Side-chain replacements in a minibinder against a MarR family regulator

The target was a MarR family transcriptional regulator from Roseobacteraceae.

Target sequence: MNRDLHARRSAFNDVSRMRSMLFDRMIAPHGITMSQAWLLTQLFIEDDLTQSELAQRMHVGTVAVGGTLNRLEAQGLVERRTDSVDKRAKRVRLTPAAVPVGRAMARCEREINRITYGDIDEGELDAMFATLFRIRENLRAALDAGGADRAVSAPAAS

Starting binder sequence: MSFKERAERRIEELEEEFRRAGGGSAEEEAIRALRRALEESDDLEEFALSAFPGIFGIANNLPDRRLSRALKASYFELIDELDAEE

This is the structural model for those sequences.
């Protein structure tokens, strides 16, 4: 096995996983999971989204979003209301209870960024992210081109 | 600088941003809600909780969805900026 190719693949996956593990540990005392935090982040950026809009932004299926919304609603962090334009759609809104959770999430994110990047030169980070954004766009384009072939990427029922 | 002084400065900056963008009565009402919440609050936690129903009450009743979202985003940006300064 080519050790350089394995090391790059491992590092790429590890960075994402370790940041998620740190965030999950830091946010757990606030009574939410990583999936819930990820959904709440979308609403903190832009509230009053439909379940379909949330699913699209999160790149997950609407069933998964629905399950996470059920838990958030049961915790009183969001509420669902019928859309005034499309009566078949429900809009998701933050409640006041989400305010302290959102503040905790923002503090956790700032700390994780300090841990991740705090001792690295800003110019080096800029160059790295410029390349990473190009990589992300290459992957997004490939996924969009194969979007209708989603059954190939789904795990086999067994 | 005290929490109240920092918060008043940020609210003044937001008010000016609204004016430059051609803001109307909804934005003016939002600024008044923020100032009322600030008067009632001794720290950021109290301010954030007191301001939420005022801002979201205004935003949720607007027919202009873009403006509604902008008011909510401004609220969270204000809280995040103040939180980062503490």
């Amino acid at each position: 096995m080519n050790r350089d190719l394995h090391a790059r693949r491992s590092a790429f996956n590890d960075v994402s996983r370790m940041r998620s593990m740190l965030f999950d540990r830091m946010i757990a005392p606030h009574g939410i999971t990583m999936s819930q935090a990820w959904l709440l982040t979308q609403l903190f950026i832009e509230d009053d989204l439909t379940q379909s809009e949330l699913a699209q932004r999160m790149h997950v299926g609407t069933v998964a979003v629905g399950g996470t919304l059920n838990r958030l609603e049961a915790q009183g962090l969001v509420e669902r209301r019928t859309d005034s334009v499309d009566k078949r759609a429900k809009r998701v809104r933050l409640t006041p209870a989400a305010v302290p959770v959102g503040r905790a999430m923002a503090r956790c994110e700032r700390e994780i960024n300090r841990i991740t990047y705090g001792d690295i030169d800003e110019g080096e980070l800029d160059a790295m992210f410029a390349t990473l954004f190009r990589i992300r766009e290459n992957l997004r384009a490939a996924l969009d081109a194969g979007g209708a072939d989603r059954a190939v990427s789904a795990p086999a029922a067994s | 600088m005290s929490f109240k002084e920092r918060a008043e400065r940020r609210i003044e900056e937001l008010e000016e941003e609204f004016r430059r963008a051609g803001g109307g009565s909804a934005e003016e009402e939002a600024i008044r809600a923020l100032r009322r919440a600030l008067e009632e609050s001794d720290d950021l936690e109290e301010f954030a909780l007191s301001a939420f129903p005022g801002i979201f009450g205004i935003a949720n009743n607007l027919p202009d969805r873009r403006l509604s979202r902008a008011l909510k985003a401004s609220y969270f940006e204000l809280i995040d900026e103040l939180d980062a300064e503490e």

All structures and outcomes described here came from computation, and none was measured in an experiment.

The first step, A48D+F52M, ranked far lower than the starting design. In the binder's third helix, Ala48 had grazed target Val99 and Arg103, while Phe52 lay against target Leu94, Thr95, Pro96 and Val99. The variant could not be placed reliably. A charge beside this largely nonpolar patch, the loss of the ring, or both may have been responsible.

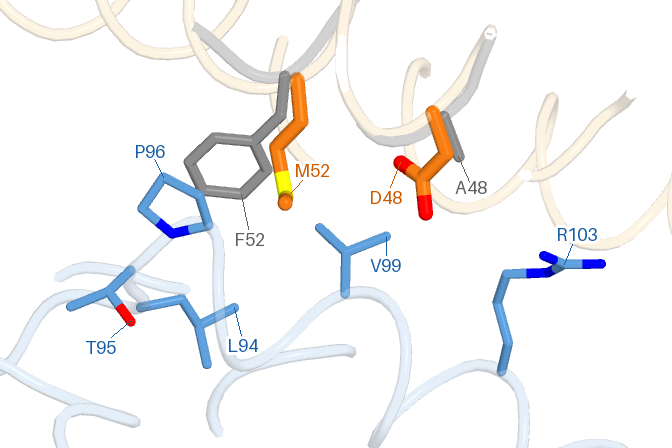
A48D+F52M overlaid on the earlier pose near target Leu94, Pro96, Val99 and Arg103, with old side chains gray, new ones orange and target residues blue. Each close-up shows one of several predicted models, with close polar atoms joined by dashes; the text goes by what most predictions agree on, which may be fewer bonds.

F56K+R65H+I79F scored far below the start and gave no dependable pose. Binder Phe56 had brushed target Asp47, and in the fourth helix Arg65 had paired with target Asp48 while Ile79 rested on target Arg103. Histidine, shorter and mostly neutral, would struggle to keep that salt bridge, though its effect was not isolated.

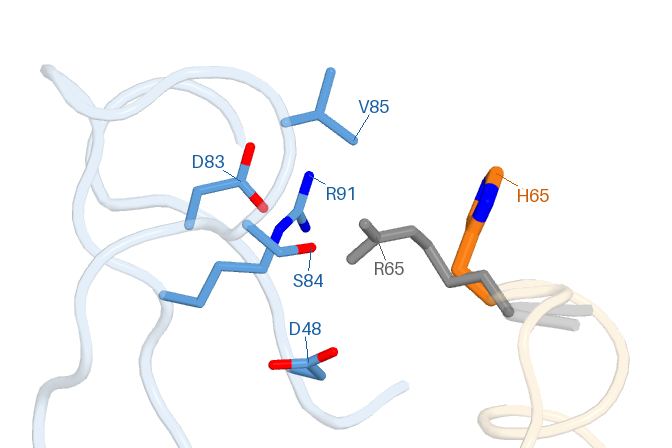
R65H overlaid on the earlier pose, near target Asp48 and Arg91.

E45W+F76A was predicted to be very harmful. Binder Glu45 had only skimmed target Arg103, but Phe76 had packed against target Phe44 and Leu94. The variant's placement was uncertain. Alanine would give up most of that hydrophobic contact, and the bulky tryptophan may have added difficulties.

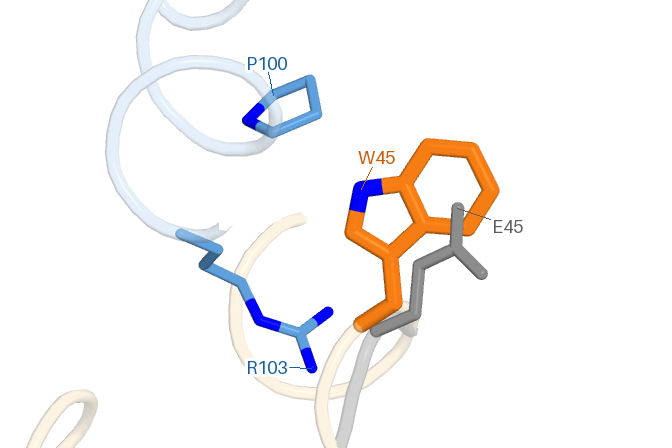
E45W overlaid on the earlier pose, near target Pro100 and Arg103.

R69T ranked higher and became the running best. Arg69, in the binder's fourth helix, had formed a salt bridge with target Glu46. Threonine kept the packing against Glu46, while binder Arg65 took over the salt bridge and gained a hydrogen bond to the backbone of target Asp48. Perhaps the smaller, neutral neighbor let one arginine settle where two had competed.

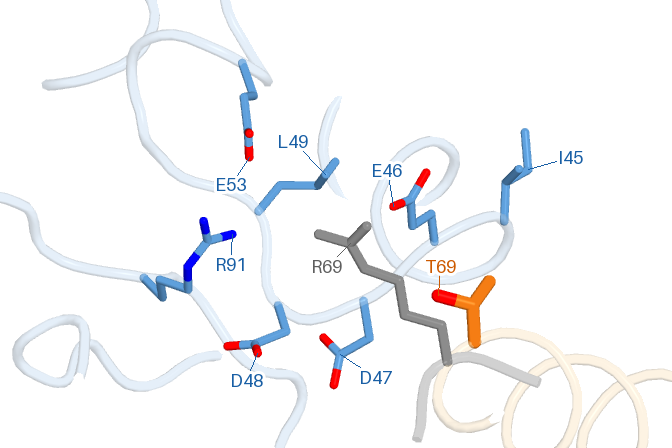
R69T among target Ile45, Glu46, Asp47 and Asp48.

With F76Y added to that design, predicted affinity was much lower. The ring still met target Phe44 and Leu94, but binder Thr69, Asp83 and Ala84 lost interactions with target Glu46, Arg107 and Arg110, respectively. The extra hydroxyl may have fitted poorly in this nonpolar site and shifted the fourth helix.

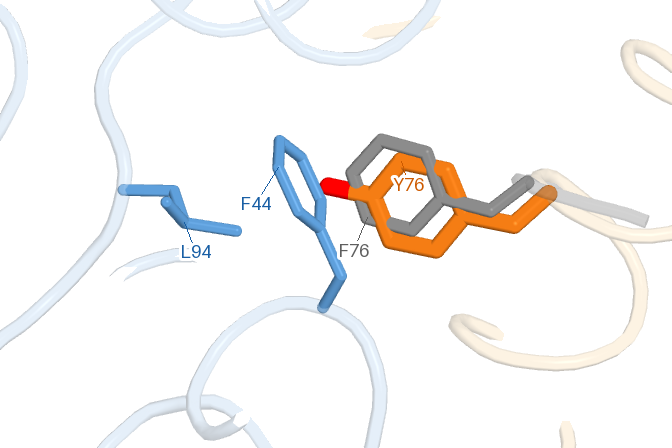
F76Y beside target Phe44 and Leu94.

E45Q+F52I+F56D ranked far below the running best, with no trustworthy model of the complex. Isoleucine probably could not cover target Leu94 to Val99 as binder Phe52 had, and the new aspartate risked repelling target Asp47. Neither effect could be separated from the removal of a negative charge near target Arg103.

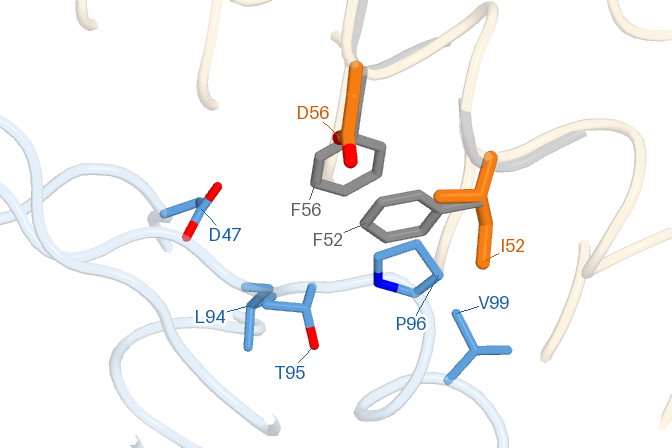
F52I+F56D overlaid on the earlier pose, near target Asp47, Leu94, Pro96 and Val99.

F76G was predicted to weaken binding greatly, and no clear pose emerged. Glycine left no side chain to meet target Phe44 and Leu94, and it also tends to destabilize helices. Together with the tyrosine result, this suggested that the site needed a large, fully nonpolar group.

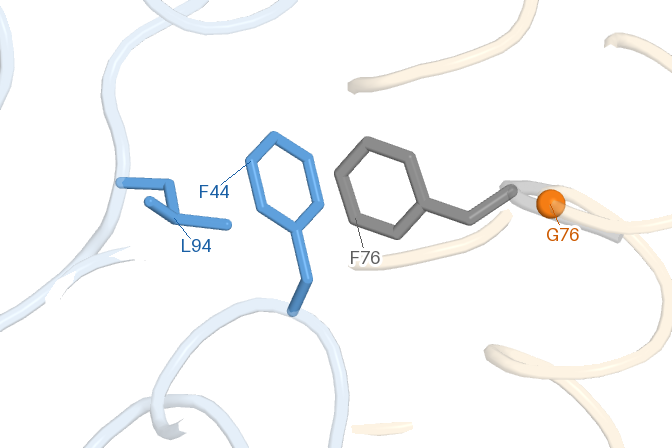
F76G beside target Phe44 and Leu94.

K72R+Y75K+D80E scored far below the running best. In the binder's fourth helix, Lys72 had paired with target Asp47, Tyr75 had leaned on target Val99, and Asp80 had lightly touched target Ala106 and Arg110. Two replacements preserved charge, making a lysine beside nonpolar Val99 a natural suspect, but the variant had no reliable pose and the cause stayed open.

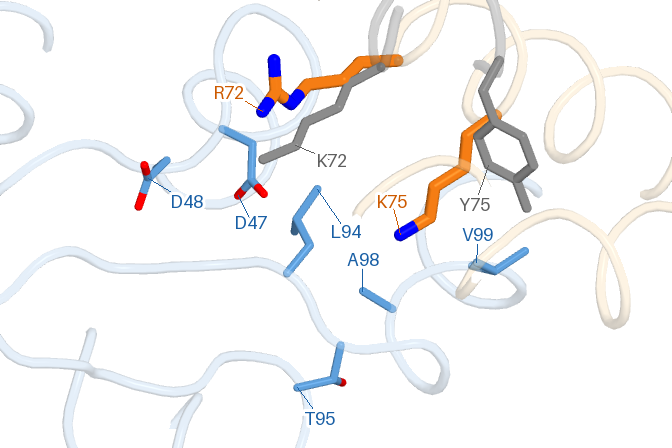
K72R+Y75K overlaid on the earlier pose, near target Asp47, Leu94 and Val99.

I79L ranked lower. Both side chains packed against target Arg103, so the contacts did not explain the difference. Isoleucine branches closer to the backbone than leucine does, and that shape may have fitted more snugly.

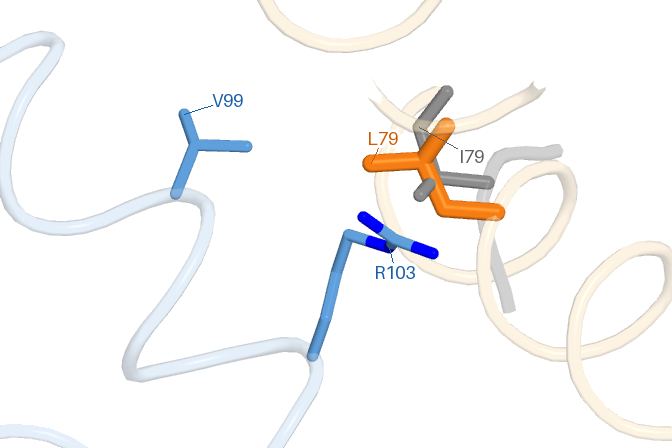
I79L beside target Val99 and Arg103.

Predicted affinity was far lower with N60G. Asn60, in the binder's third helix, had rested against Arg93 on a target strand, whereas glycine made no lasting contact. Lost packing and a more flexible backbone could both have contributed.

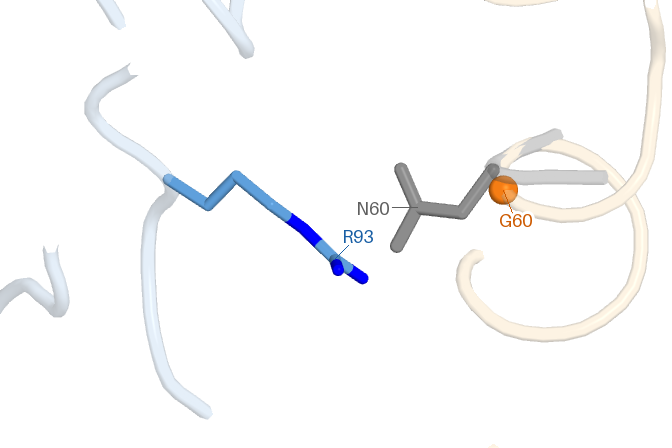
N60G beside target Arg93.

R65I+K72H+I79L was predicted to be very harmful and left the binder's position unresolved. Binder Arg65 had formed salt bridges with target Glu46 and Asp48 and hydrogen bonds to that loop's backbone, while Lys72 paired with target Asp47. Removing both positive charges probably left this acidic loop without partners, and I79L had already ranked lower alone.

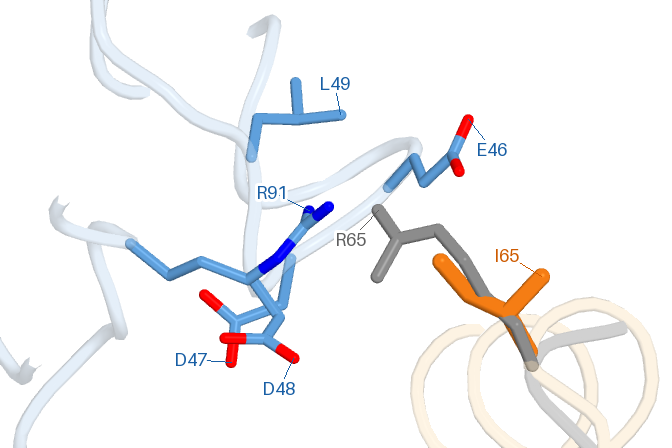
R65I overlaid on the earlier pose, near target Glu46, Asp47, Asp48 and Arg91.

N60R+N61S scored above the running best and was carried forward with R69T. Binder Arg60 still lay against target Arg93, despite their like charges, and added a salt bridge to target Asp47 and a hydrogen bond to the backbone of target Leu94. Binder position 61 made no persistent contact before or after. Arginine's reach and charge offered a plausible explanation, although neither replacement was tested alone.

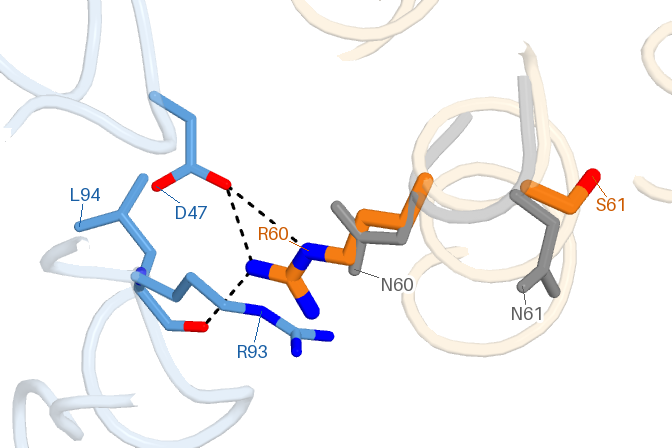
N60R+N61S with target Asp47, Arg93 and Leu94.

F52Y+F56R ranked far lower, and the complex could not be modelled with confidence. Binder Phe52 had covered the patch around target Pro96, and Phe56 by now packed against target Asp47. A hydroxyl may have been costly to bury in that patch, or another arginine may have crowded the binder's Arg60 and Lys72, which already paired with Asp47.

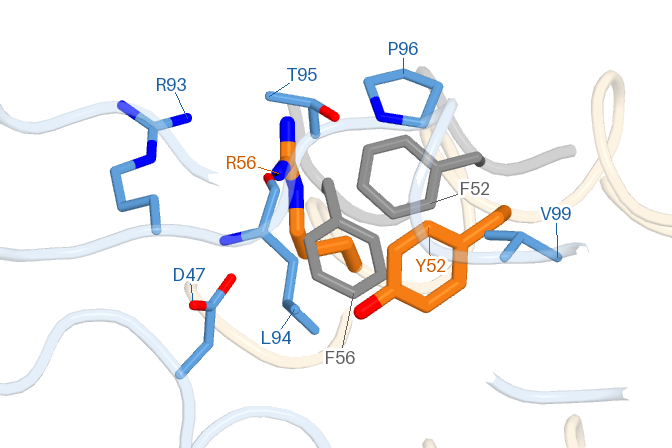
F52Y+F56R with target Asp47, Arg93, Leu94, Pro96 and Val99.

E45S was predicted to weaken binding sharply. Glu45, in the binder's third helix, had made only glancing contact with target Arg103, and serine actually formed a hydrogen bond to it. The contacts therefore did not account for the loss. Longer-range attraction between glutamate and the target's arginines was one possibility.

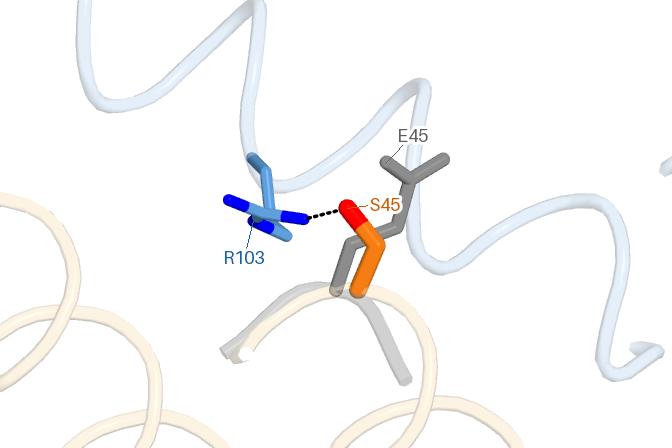
E45S beside target Arg103.

T69R+D83Y scored far below the running best. Binder Arg69 regained its salt bridge with target Glu46, but binder Arg65 lost its hydrogen bonds to the backbone of target Asp47 and Asp48. Binder Tyr83 merely lay against target Arg103, where aspartate had paired with both Arg103 and Arg107, and binder Leu44 lost contact with Arg103. Undoing a favorable replacement and removing a complementary charge probably both mattered.

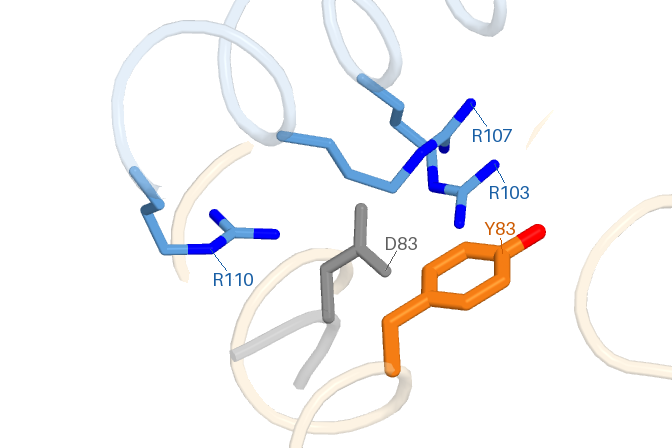
D83Y near target Arg103, Arg107 and Arg110.

E17R+P53E+D80F was predicted to be helpful, and all three replacements joined the running best. Binder Asp80 had by this stage formed a salt bridge with target Arg110. Phe80 instead lay across target Gly102, Arg103 and Ala106, and binder Asp83 gained packing against Arg103. The small glycine and alanine plausibly left room for a ring on the target helix. Binder positions 17 and 53 had no stable target contact in either form, but indirect contributions could not be excluded.

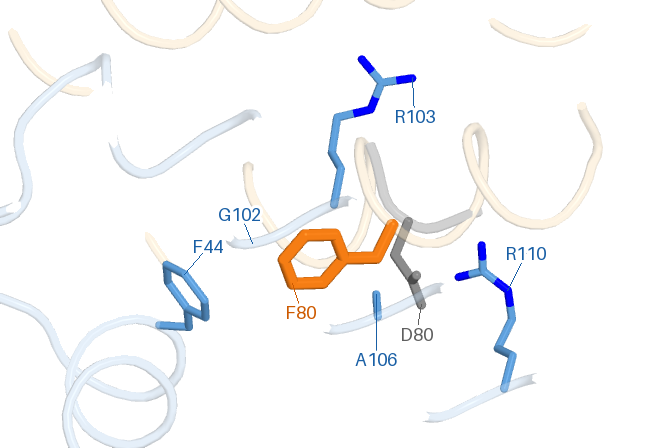
D80F among target Phe44, Gly102, Arg103, Ala106 and Arg110.

F52L ranked far lower. Leucine kept contact with target Pro96 and Val99 but no longer reached Leu94 and Thr95. Although binder Phe76 picked up target Val99, both the packing of binder Phe56 and the salt bridge of Arg60 with target Asp47 disappeared. Hydrophobicity alone seemed insufficient, and the broad ring may also have held its neighbors in position.

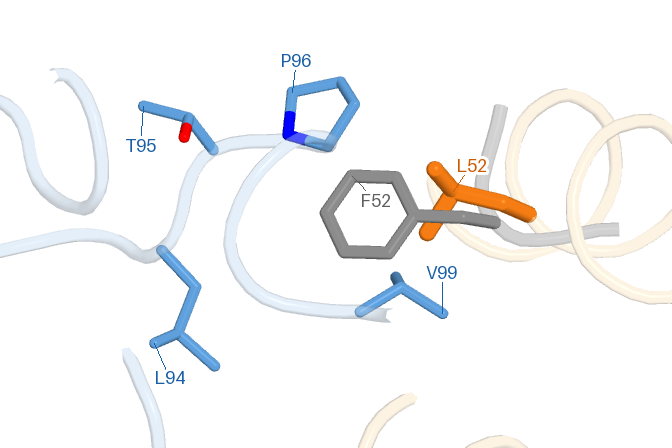
F52L beside target Leu94, Thr95, Pro96 and Val99.

The best design overall carried E17R+P53E+N60R+N61S+R69T+D80F. It ranked far higher than the start, and its interface was predicted with confidence.

Final binder sequence: MSFKERAERRIEELEERFRRAGGGSAEEEAIRALRRALEESDDLEEFALSAFEGIFGIARSLPDRRLSTALKASYFELIFELDAEE

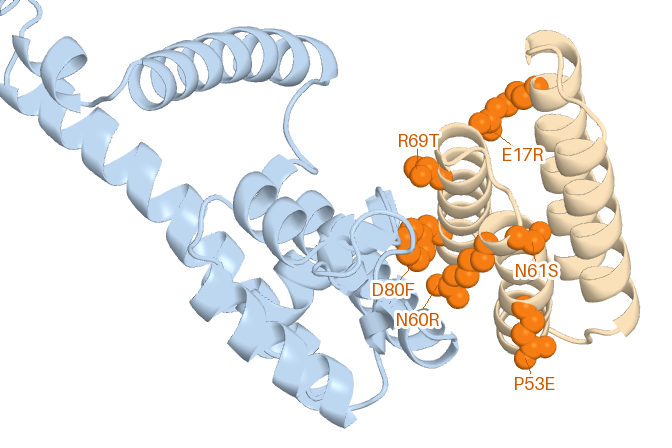
The whole final complex, with the target pale blue, the binder pale orange and side chains that differ from the start as orange spheres.

The predictions favored a nonpolar center built from the binder's third and fourth helices, with Phe52 over target Leu94, Thr95, Pro96 and Val99, and Phe76 against target Phe44 and Leu94. Nearby, binder Tyr75 met target Val99, isoleucine was preferred to leucine at binder position 79, and Phe80, introduced with two other replacements, covered target Gly102 and Ala106.

Around that center, they favored complementary charges. Binder Arg60, Arg65 and Lys72 faced the target's acidic loop from Glu46 to Asp48, with threonine preferred to a further arginine at position 69. Binder Asp83 faced target Arg103, Arg107 and Arg110, and binder Glu45 was worth keeping despite its light contact. The predictions argued against shrinking or hydroxylating either central phenylalanine, placing glycine at binder position 60 or 76, and combinations that stripped charged partners from the acidic loop or the arginine-rich helix.